Designing an antibody Fv against a plant autophagy-related protein

The starting design was an antibody Fv that sat against an autophagy-related protein from Pentapetalae, touching it with both variable domains.

Target: MQVIVEKAERSDIPDIDKKKYLVPADLTVGQFVYVVRKRIKLSAEKAIFVFVKNTLPPTAALMSAIYEENKDEDGFLYMTYSGENTFGSPSLQA

Starting design: VH: EVQLVESGGGLVQPGGSLRLSCAASGFTIDDYEMHWVRQAPGKGLEWVASIIISLGLIYYADSVKGRFTISADTSKNTAYLQMNSLRAEDTAVYYCARLLGSGGSTGLDYWGQGTLVTVSS VL: DIQMTQSPSSLSASVGDRVTITCRASQSVNNFLAWYQQKPGKAPKLLIYSATSLQSGVPSRFSGSRSGTDFTLTISSLQPEDFATYYCQQRSSGVLTFGQGTKVEIK

Backbone model:
């Protein structure tokens, strides 16, 4: 399944060098957040939050479940990353 | 047509090293999950290592951690298994295999023919 | 660690018999399970993926099913070419675990 990851507006977290990913069905949200963390070379003490439609998905959820529920009509799942949990929704990301 | 061709097997003494190659054709390894699976003579299948090149994720079986290194050269469309500190129990046919890269698949749909590694004094 | 318990270790059957092989996972693996056939001197061949999906080119006498953590490969009418060893395999986050295999011998 194909996922596009973009930086949230006005976040001071580093830019990502690769935005488009082919993600295995059994990868968890938490494992994918780790991939994003590595791509932006974020230091271990800094937080990252990855959103789908302005909501933090649970880290134990499967990316395939998030994809099927939230994919766009173009066949991509769009995700946004930020250094802040500022999209105004209660977070389920542990 | 999808093909995987392993090479680099042979006879080596305990404590020695070998590097296995898995040359892929008919697809781009960047888009797939690549695996090494081994089979000792007369025994079952044992998973060894995997790499998800596009995500930069690498996994090893406990039996090979610290001794084996999986890698890939996307410009050569080739995956590698560097095997160090080889032991007699590493004697096996080593297969490389591809996991289908589109979501939902869990199977290794293409396998190479295998390359024999014999670790013996 | 996920363990896959495959049974039986071997069986003998006649052509035309219905053959059933089972794998049990020590915890939930969702539908991330595959079945393989391997003949002597050859690489394994994928039969079933995602627990129940038949791989292209595999005869329809092969089927897979799931009940919770119990998985079953069924051969509805055993043929002479089905004499082989069968393996189940689970996948979790890039890590695979194979069952120990089931050797099917034809009487």

All structures and outcomes here were computed, with predicted complexes judged at their interface, and none was measured. Numbering runs sequentially along each chain rather than by an antibody scheme. Binder residues carry VH or VL, and all others belong to the target.

In CDR-H2, VH L55 rested on a hydrophobic patch of target Y21, P24, F32 and V35. VH L57 lay against Y34 and V35, and the backbone of VH G56 hydrogen-bonded to K38. The light chain gathered around a target loop: VL F32 covered A25 and D26, VL R91 formed a salt bridge with D26, and VL S93 made a backbone hydrogen bond to D26 and another hydrogen bond to Q31. Each candidate was built from, and compared with, the best design so far, called the reference.

1. Let's talk about VL G94S. It left predicted binding about the same, and the reference stayed. The CDR-L3 glycine had only grazed target D26. Serine added a small polar side chain, but the candidate could not be placed reliably, so its contacts were unknown.

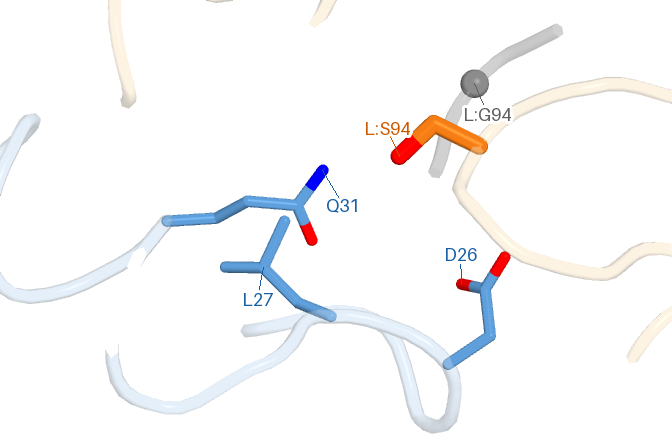
VL G94S near target D26, L27 and Q31, with the old side chain in gray, the new one in orange and target residues in blue. Only one of the repeated predictions is pictured each time, with dashes for its possible hydrogen bonds; only those that persist from model to model count as bonds in the text.

2. For the VL F32R candidate, the interface was predicted to bind worse. The CDR-L1 phenylalanine had lain against target A25 and D26, and no dependable pose emerged with arginine. Although arginine can pair with aspartate, the flat ring was probably worth more here than a positive charge.

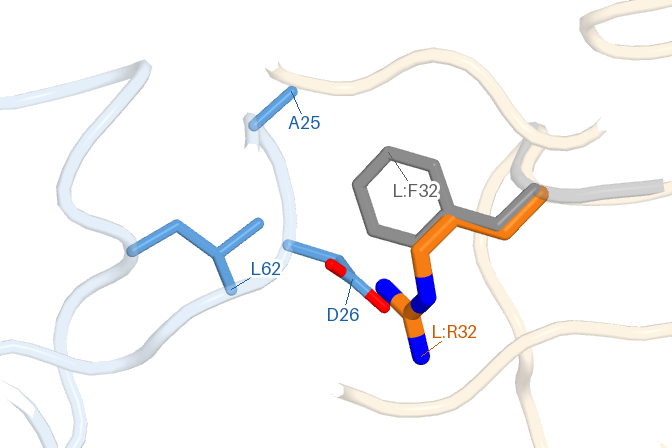
VL F32R, laid onto the reference pose, with target A25, D26 and L62.

3. Checked in silico, VH L55N/VL F32Y looked like a downgrade. The leucine had occupied the target's hydrophobic patch and the phenylalanine had covered A25 and D26, while the new arrangement was uncertain. A polar amide on a greasy surface was a plausible cost, but its effect could not be separated from that of the tyrosine's added hydroxyl.

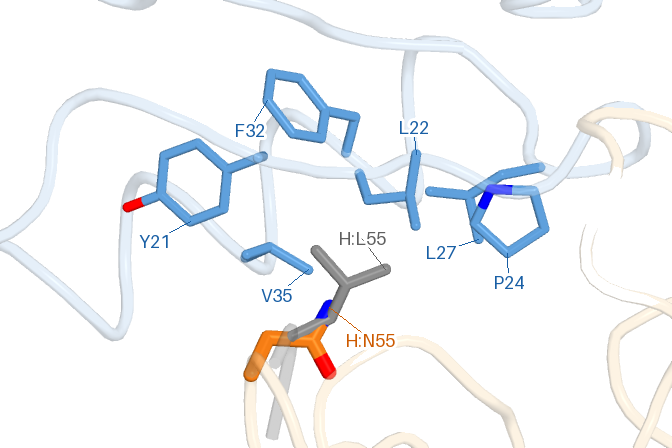
VH L55N, laid onto the reference pose, with target Y21, P24, F32 and V35.

4. Consider VH E33D/L57K. It hurt predicted binding and gave no trustworthy pose. VH E33, in CDR-H1, had only brushed target P24, whereas VH L57 had leaned on Y34 and V35. Lysine may have suited those hydrophobic neighbours poorly, though the shortened acid could also have contributed.

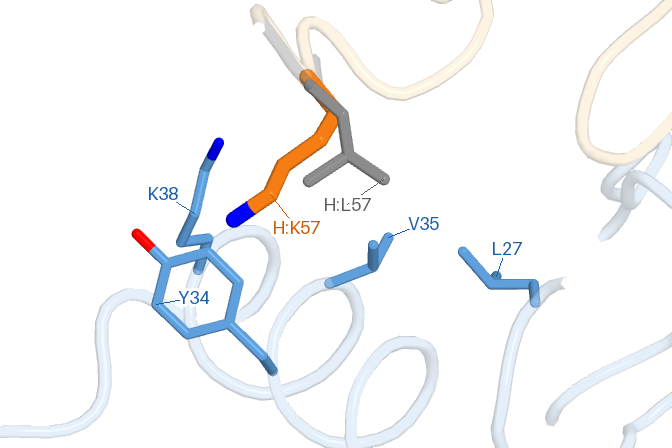
VH L57K, laid onto the reference pose, with target L27, Y34, V35 and K38.

5. For VL R91W, modelled binding was weaker. This CDR-L3 arginine had supplied the salt bridge to target D26. The tryptophan's position remained unresolved, but a neutral ring cannot replace a charge pair, which likely explained the loss.

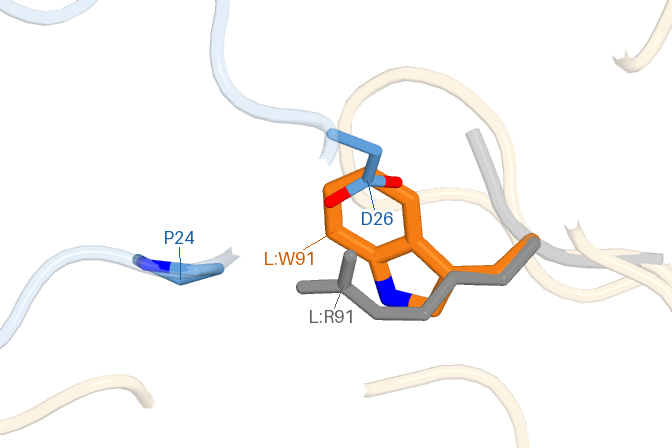
VL R91W, laid onto the reference pose, with target P24 and D26.

6. In silico, VL S93I came out as a poorer binder, so the starting design remained the reference. The serine had hydrogen-bonded to target Q31 and, through its backbone, to D26. No reliable contacts could be assigned to isoleucine, whose branched, nonpolar side chain may have fitted badly in this polar spot.

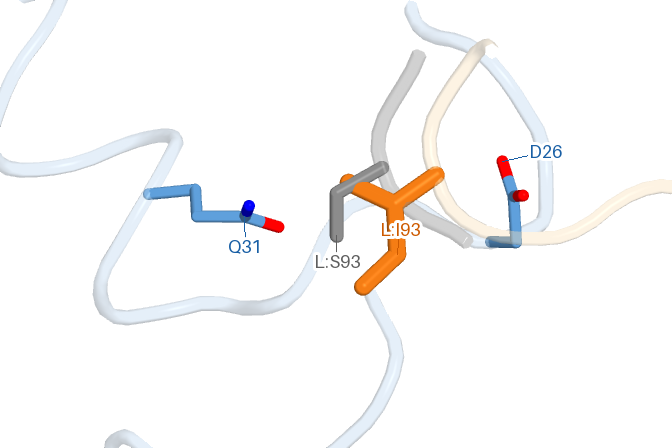
VL S93I with target D26 and Q31.

7. Let's turn to VH S54R/G56Y. It helped predicted binding and became the reference. VH S54 had only skimmed target K18, Y21 and L22. The arginine lay along K18 and Y21, hydrogen-bonded to the K20 backbone, and used its own backbone to bond to R39, although it brought its positive charge close to that of K18. VH Y56 traded the glycine's backbone bond to K38 for packing against K38 and R39 and a hydrogen bond to R39. Elsewhere, VL G94 gained a backbone hydrogen bond to D26, while VH L57 lost its contact with V35 and VL S93 its bond to Q31. Longer side chains apparently reached surface that the small ones had left unused, but neither replacement was tested alone.

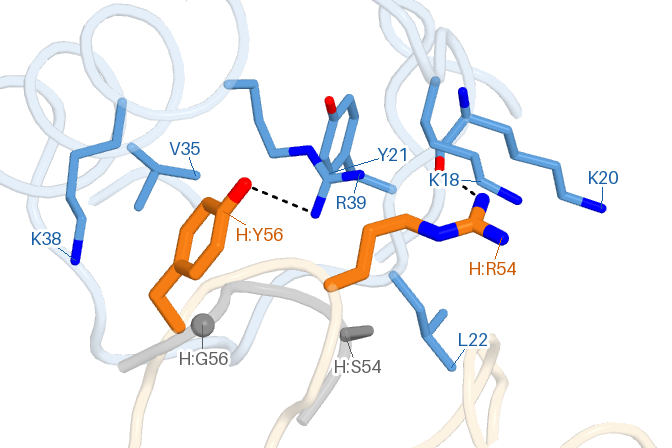
VH S54R/G56Y with target K18, K20, Y21, K38 and R39.

8. For the VH E33W candidate, the interface was expected to bind far worse. The glutamate had made only glancing contact with target P24, and the candidate had no convincing pose. So light a contact did not explain so large a loss, though the bulky indole may have lacked room.

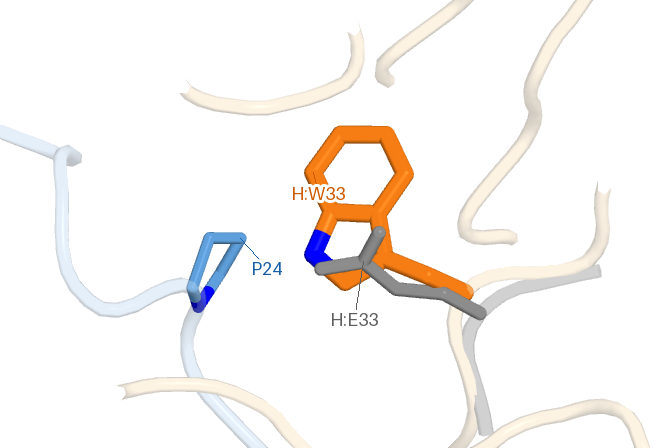
VH E33W, laid onto the reference pose, with target P24.

9. Checked computationally, VH L55Q looked like a severe downgrade. The leucine had still been nestled among target Y21, P24, F32 and V35, and the glutamine candidate could not be positioned with confidence. This single replacement, in line with the earlier pair containing VH L55N, suggested that the patch needed a nonpolar partner.

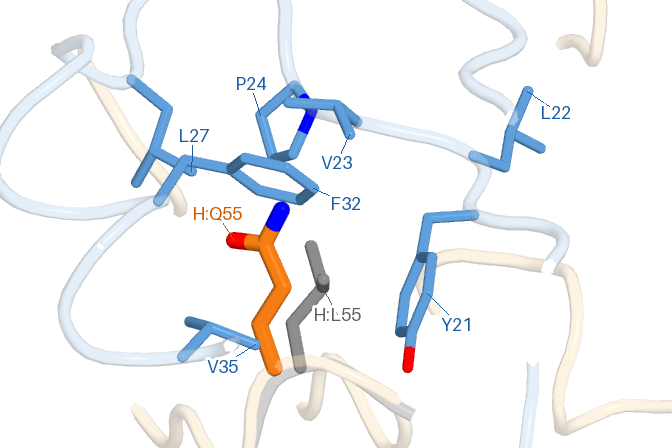
VH L55Q, laid onto the reference pose, with target Y21, P24, F32 and V35.

10. Let's look at VL L96W. It improved predicted binding and was carried forward. Neither leucine nor tryptophan made steady contact with the target from this CDR-L3 position, so direct contacts did not account for the gain. The larger ring might have supported the neighbouring binding loops.

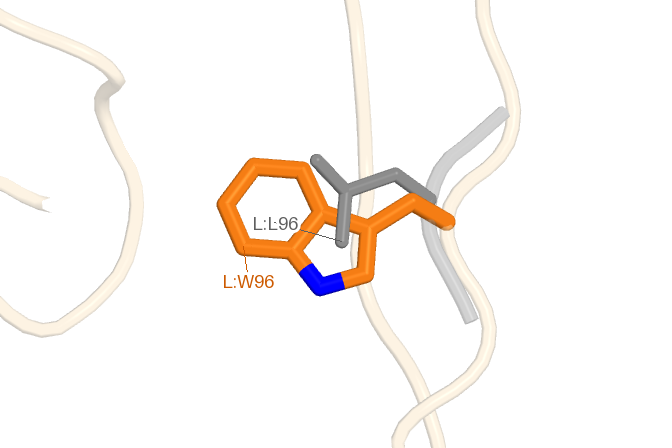
VL L96W, with no target residue close enough to be drawn.

11. For VL F32K, computed binding was much weaker. In the reference, the phenylalanine covered target L62 as well as A25 and D26, while the lysine candidate gave no settled pose. Both arginine and lysine had now fared badly here, suggesting that a flexible, charged chain could not stand in for the ring's packing surface.

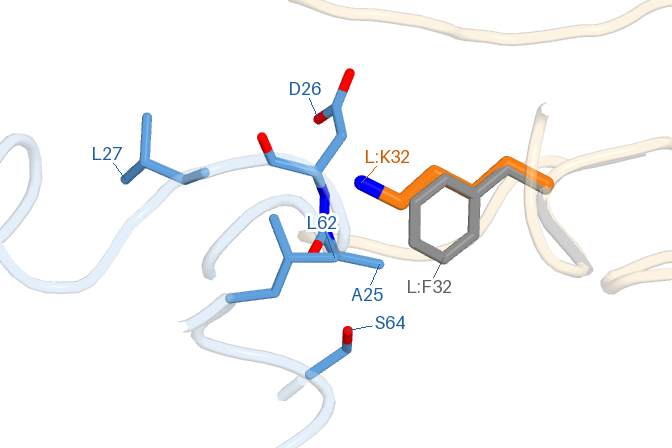
VL F32K, laid onto the reference pose, with target A25, D26, L62 and S64.

12. Tested in silico, VH G101D looked like an upgrade and became the reference. Like the glycine before it, this CDR-H3 aspartate only brushed target Q2 and L22. The new contact appeared on the other chain, where VL F32 reached S64. A small shift in how the Fv sat may have helped, since the local contacts offered no clear reason.

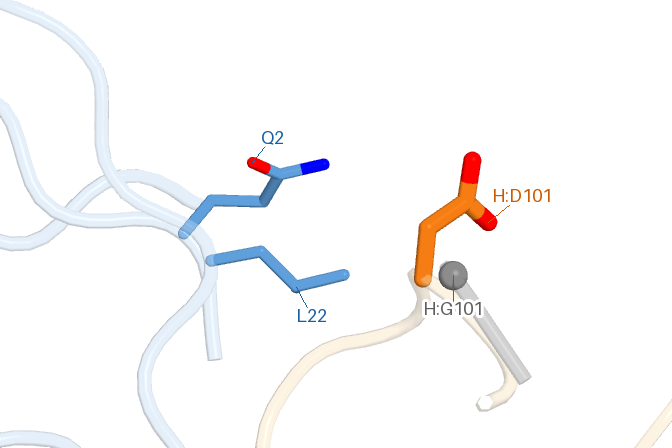
VH G101D with target Q2 and L22.

13. Let's talk about VL N30Y. It made no clear difference to predicted binding and was not kept. The CDR-L1 asparagine had scarcely reached target L62, whereas tyrosine settled against it. A ring on a leucine is a reasonable pairing, but the added contact did not translate into a better design.

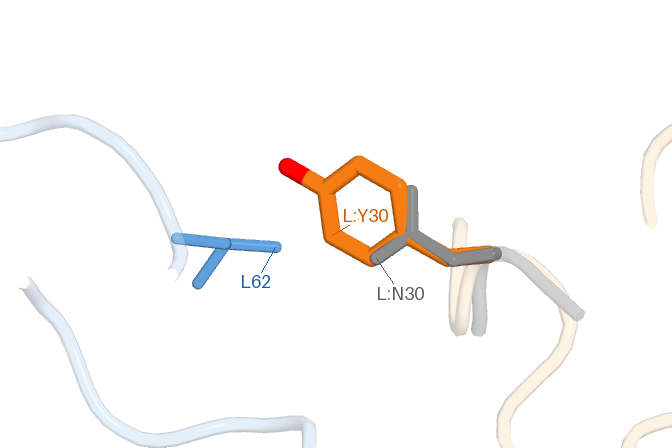
VL N30Y with target L62.

14. For the VH L99V candidate, the interface was predicted to bind far better, and it became the reference. The CDR-H3 leucine had made no lasting target contact, and valine only grazed L22. Elsewhere, however, VH G104 gained a backbone-to-backbone hydrogen bond with A25, and VL R91 came to rest on P24 as VH L55 lost its contact with that proline. The shorter, beta-branched side chain probably acted indirectly, letting CDR-H3 sit better against the target loop.

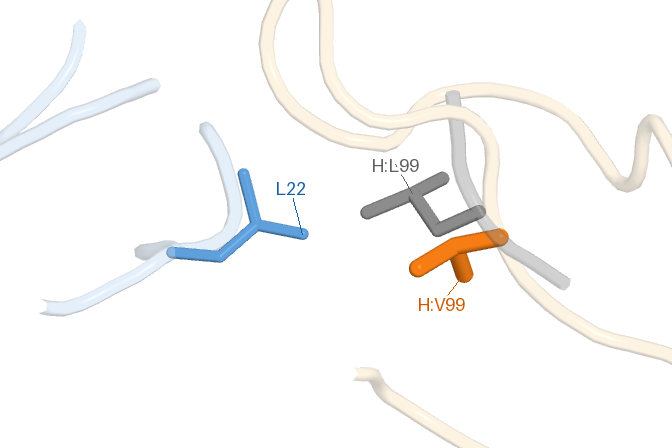
VH L99V with target L22.

15. Checked in silico, VH Y59D looked like a major downgrade, and the reference stayed. The CDR-H2 tyrosine had lightly touched target L27 and Q31, and aspartate held no steady contact. The VH G104 bond to A25 and the VL R91 packing against P24 both disappeared, suggesting that the ring had helped maintain the wider binding geometry.

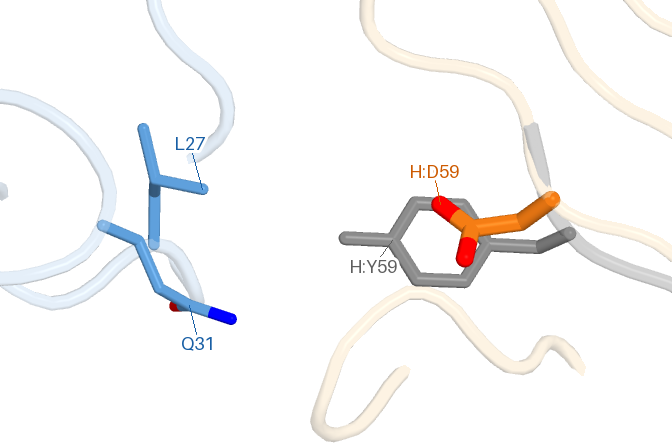
VH Y59D with target L27 and Q31.

The best design overall was candidate 14, which carried VH S54R/G56Y/L99V/G101D and VL L96W. It was predicted to bind far better than the start, and its interface was modelled with confidence.

Final design: VH: EVQLVESGGGLVQPGGSLRLSCAASGFTIDDYEMHWVRQAPGKGLEWVASIIIRLYLIYYADSVKGRFTISADTSKNTAYLQMNSLRAEDTAVYYCARVLDSGGSTGLDYWGQGTLVTVSS VL: DIQMTQSPSSLSASVGDRVTITCRASQSVNNFLAWYQQKPGKAPKLLIYSATSLQSGVPSRFSGSRSGTDFTLTISSLQPEDFATYYCQQRSSGVWTFGQGTKVEIK

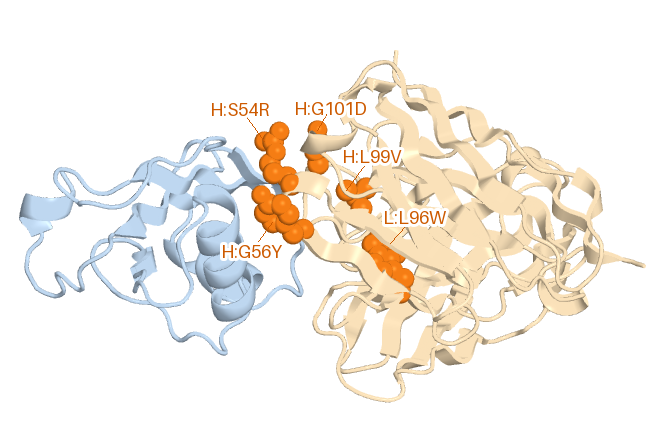
The final complex, with the target in pale blue, the binder in pale orange and side chains that differ from the start as orange spheres.

On the VH side, the predictions favored a hydrophobic side chain, VH L55, against target Y21, F32 and V35. Beside it they favored the pair VH R54 and VH Y56, large residues able both to pack and to hydrogen-bond around K18, K20, Y21, K38 and R39. In the final model, VH Y32 and VH D101 rested on L22, VH I52 met P24, and the VH G104 backbone bonded to A25.

On the VL side, the predictions favored surrounding target D26 with the aromatic ring of VL F32, the positive charge of VL R91, and backbone hydrogen bonds from the small VL S93 and VL G94. They also favored a compact VH V99 and aromatic VL W96 and VH Y59, although these made little or no direct contact. The changes to avoid were polar amides at VH 55, positive charges at VL 32, loss of the charge at VL 91, branched hydrophobic bulk at VL 93, tryptophan at VH 33 and aspartate at VH 59.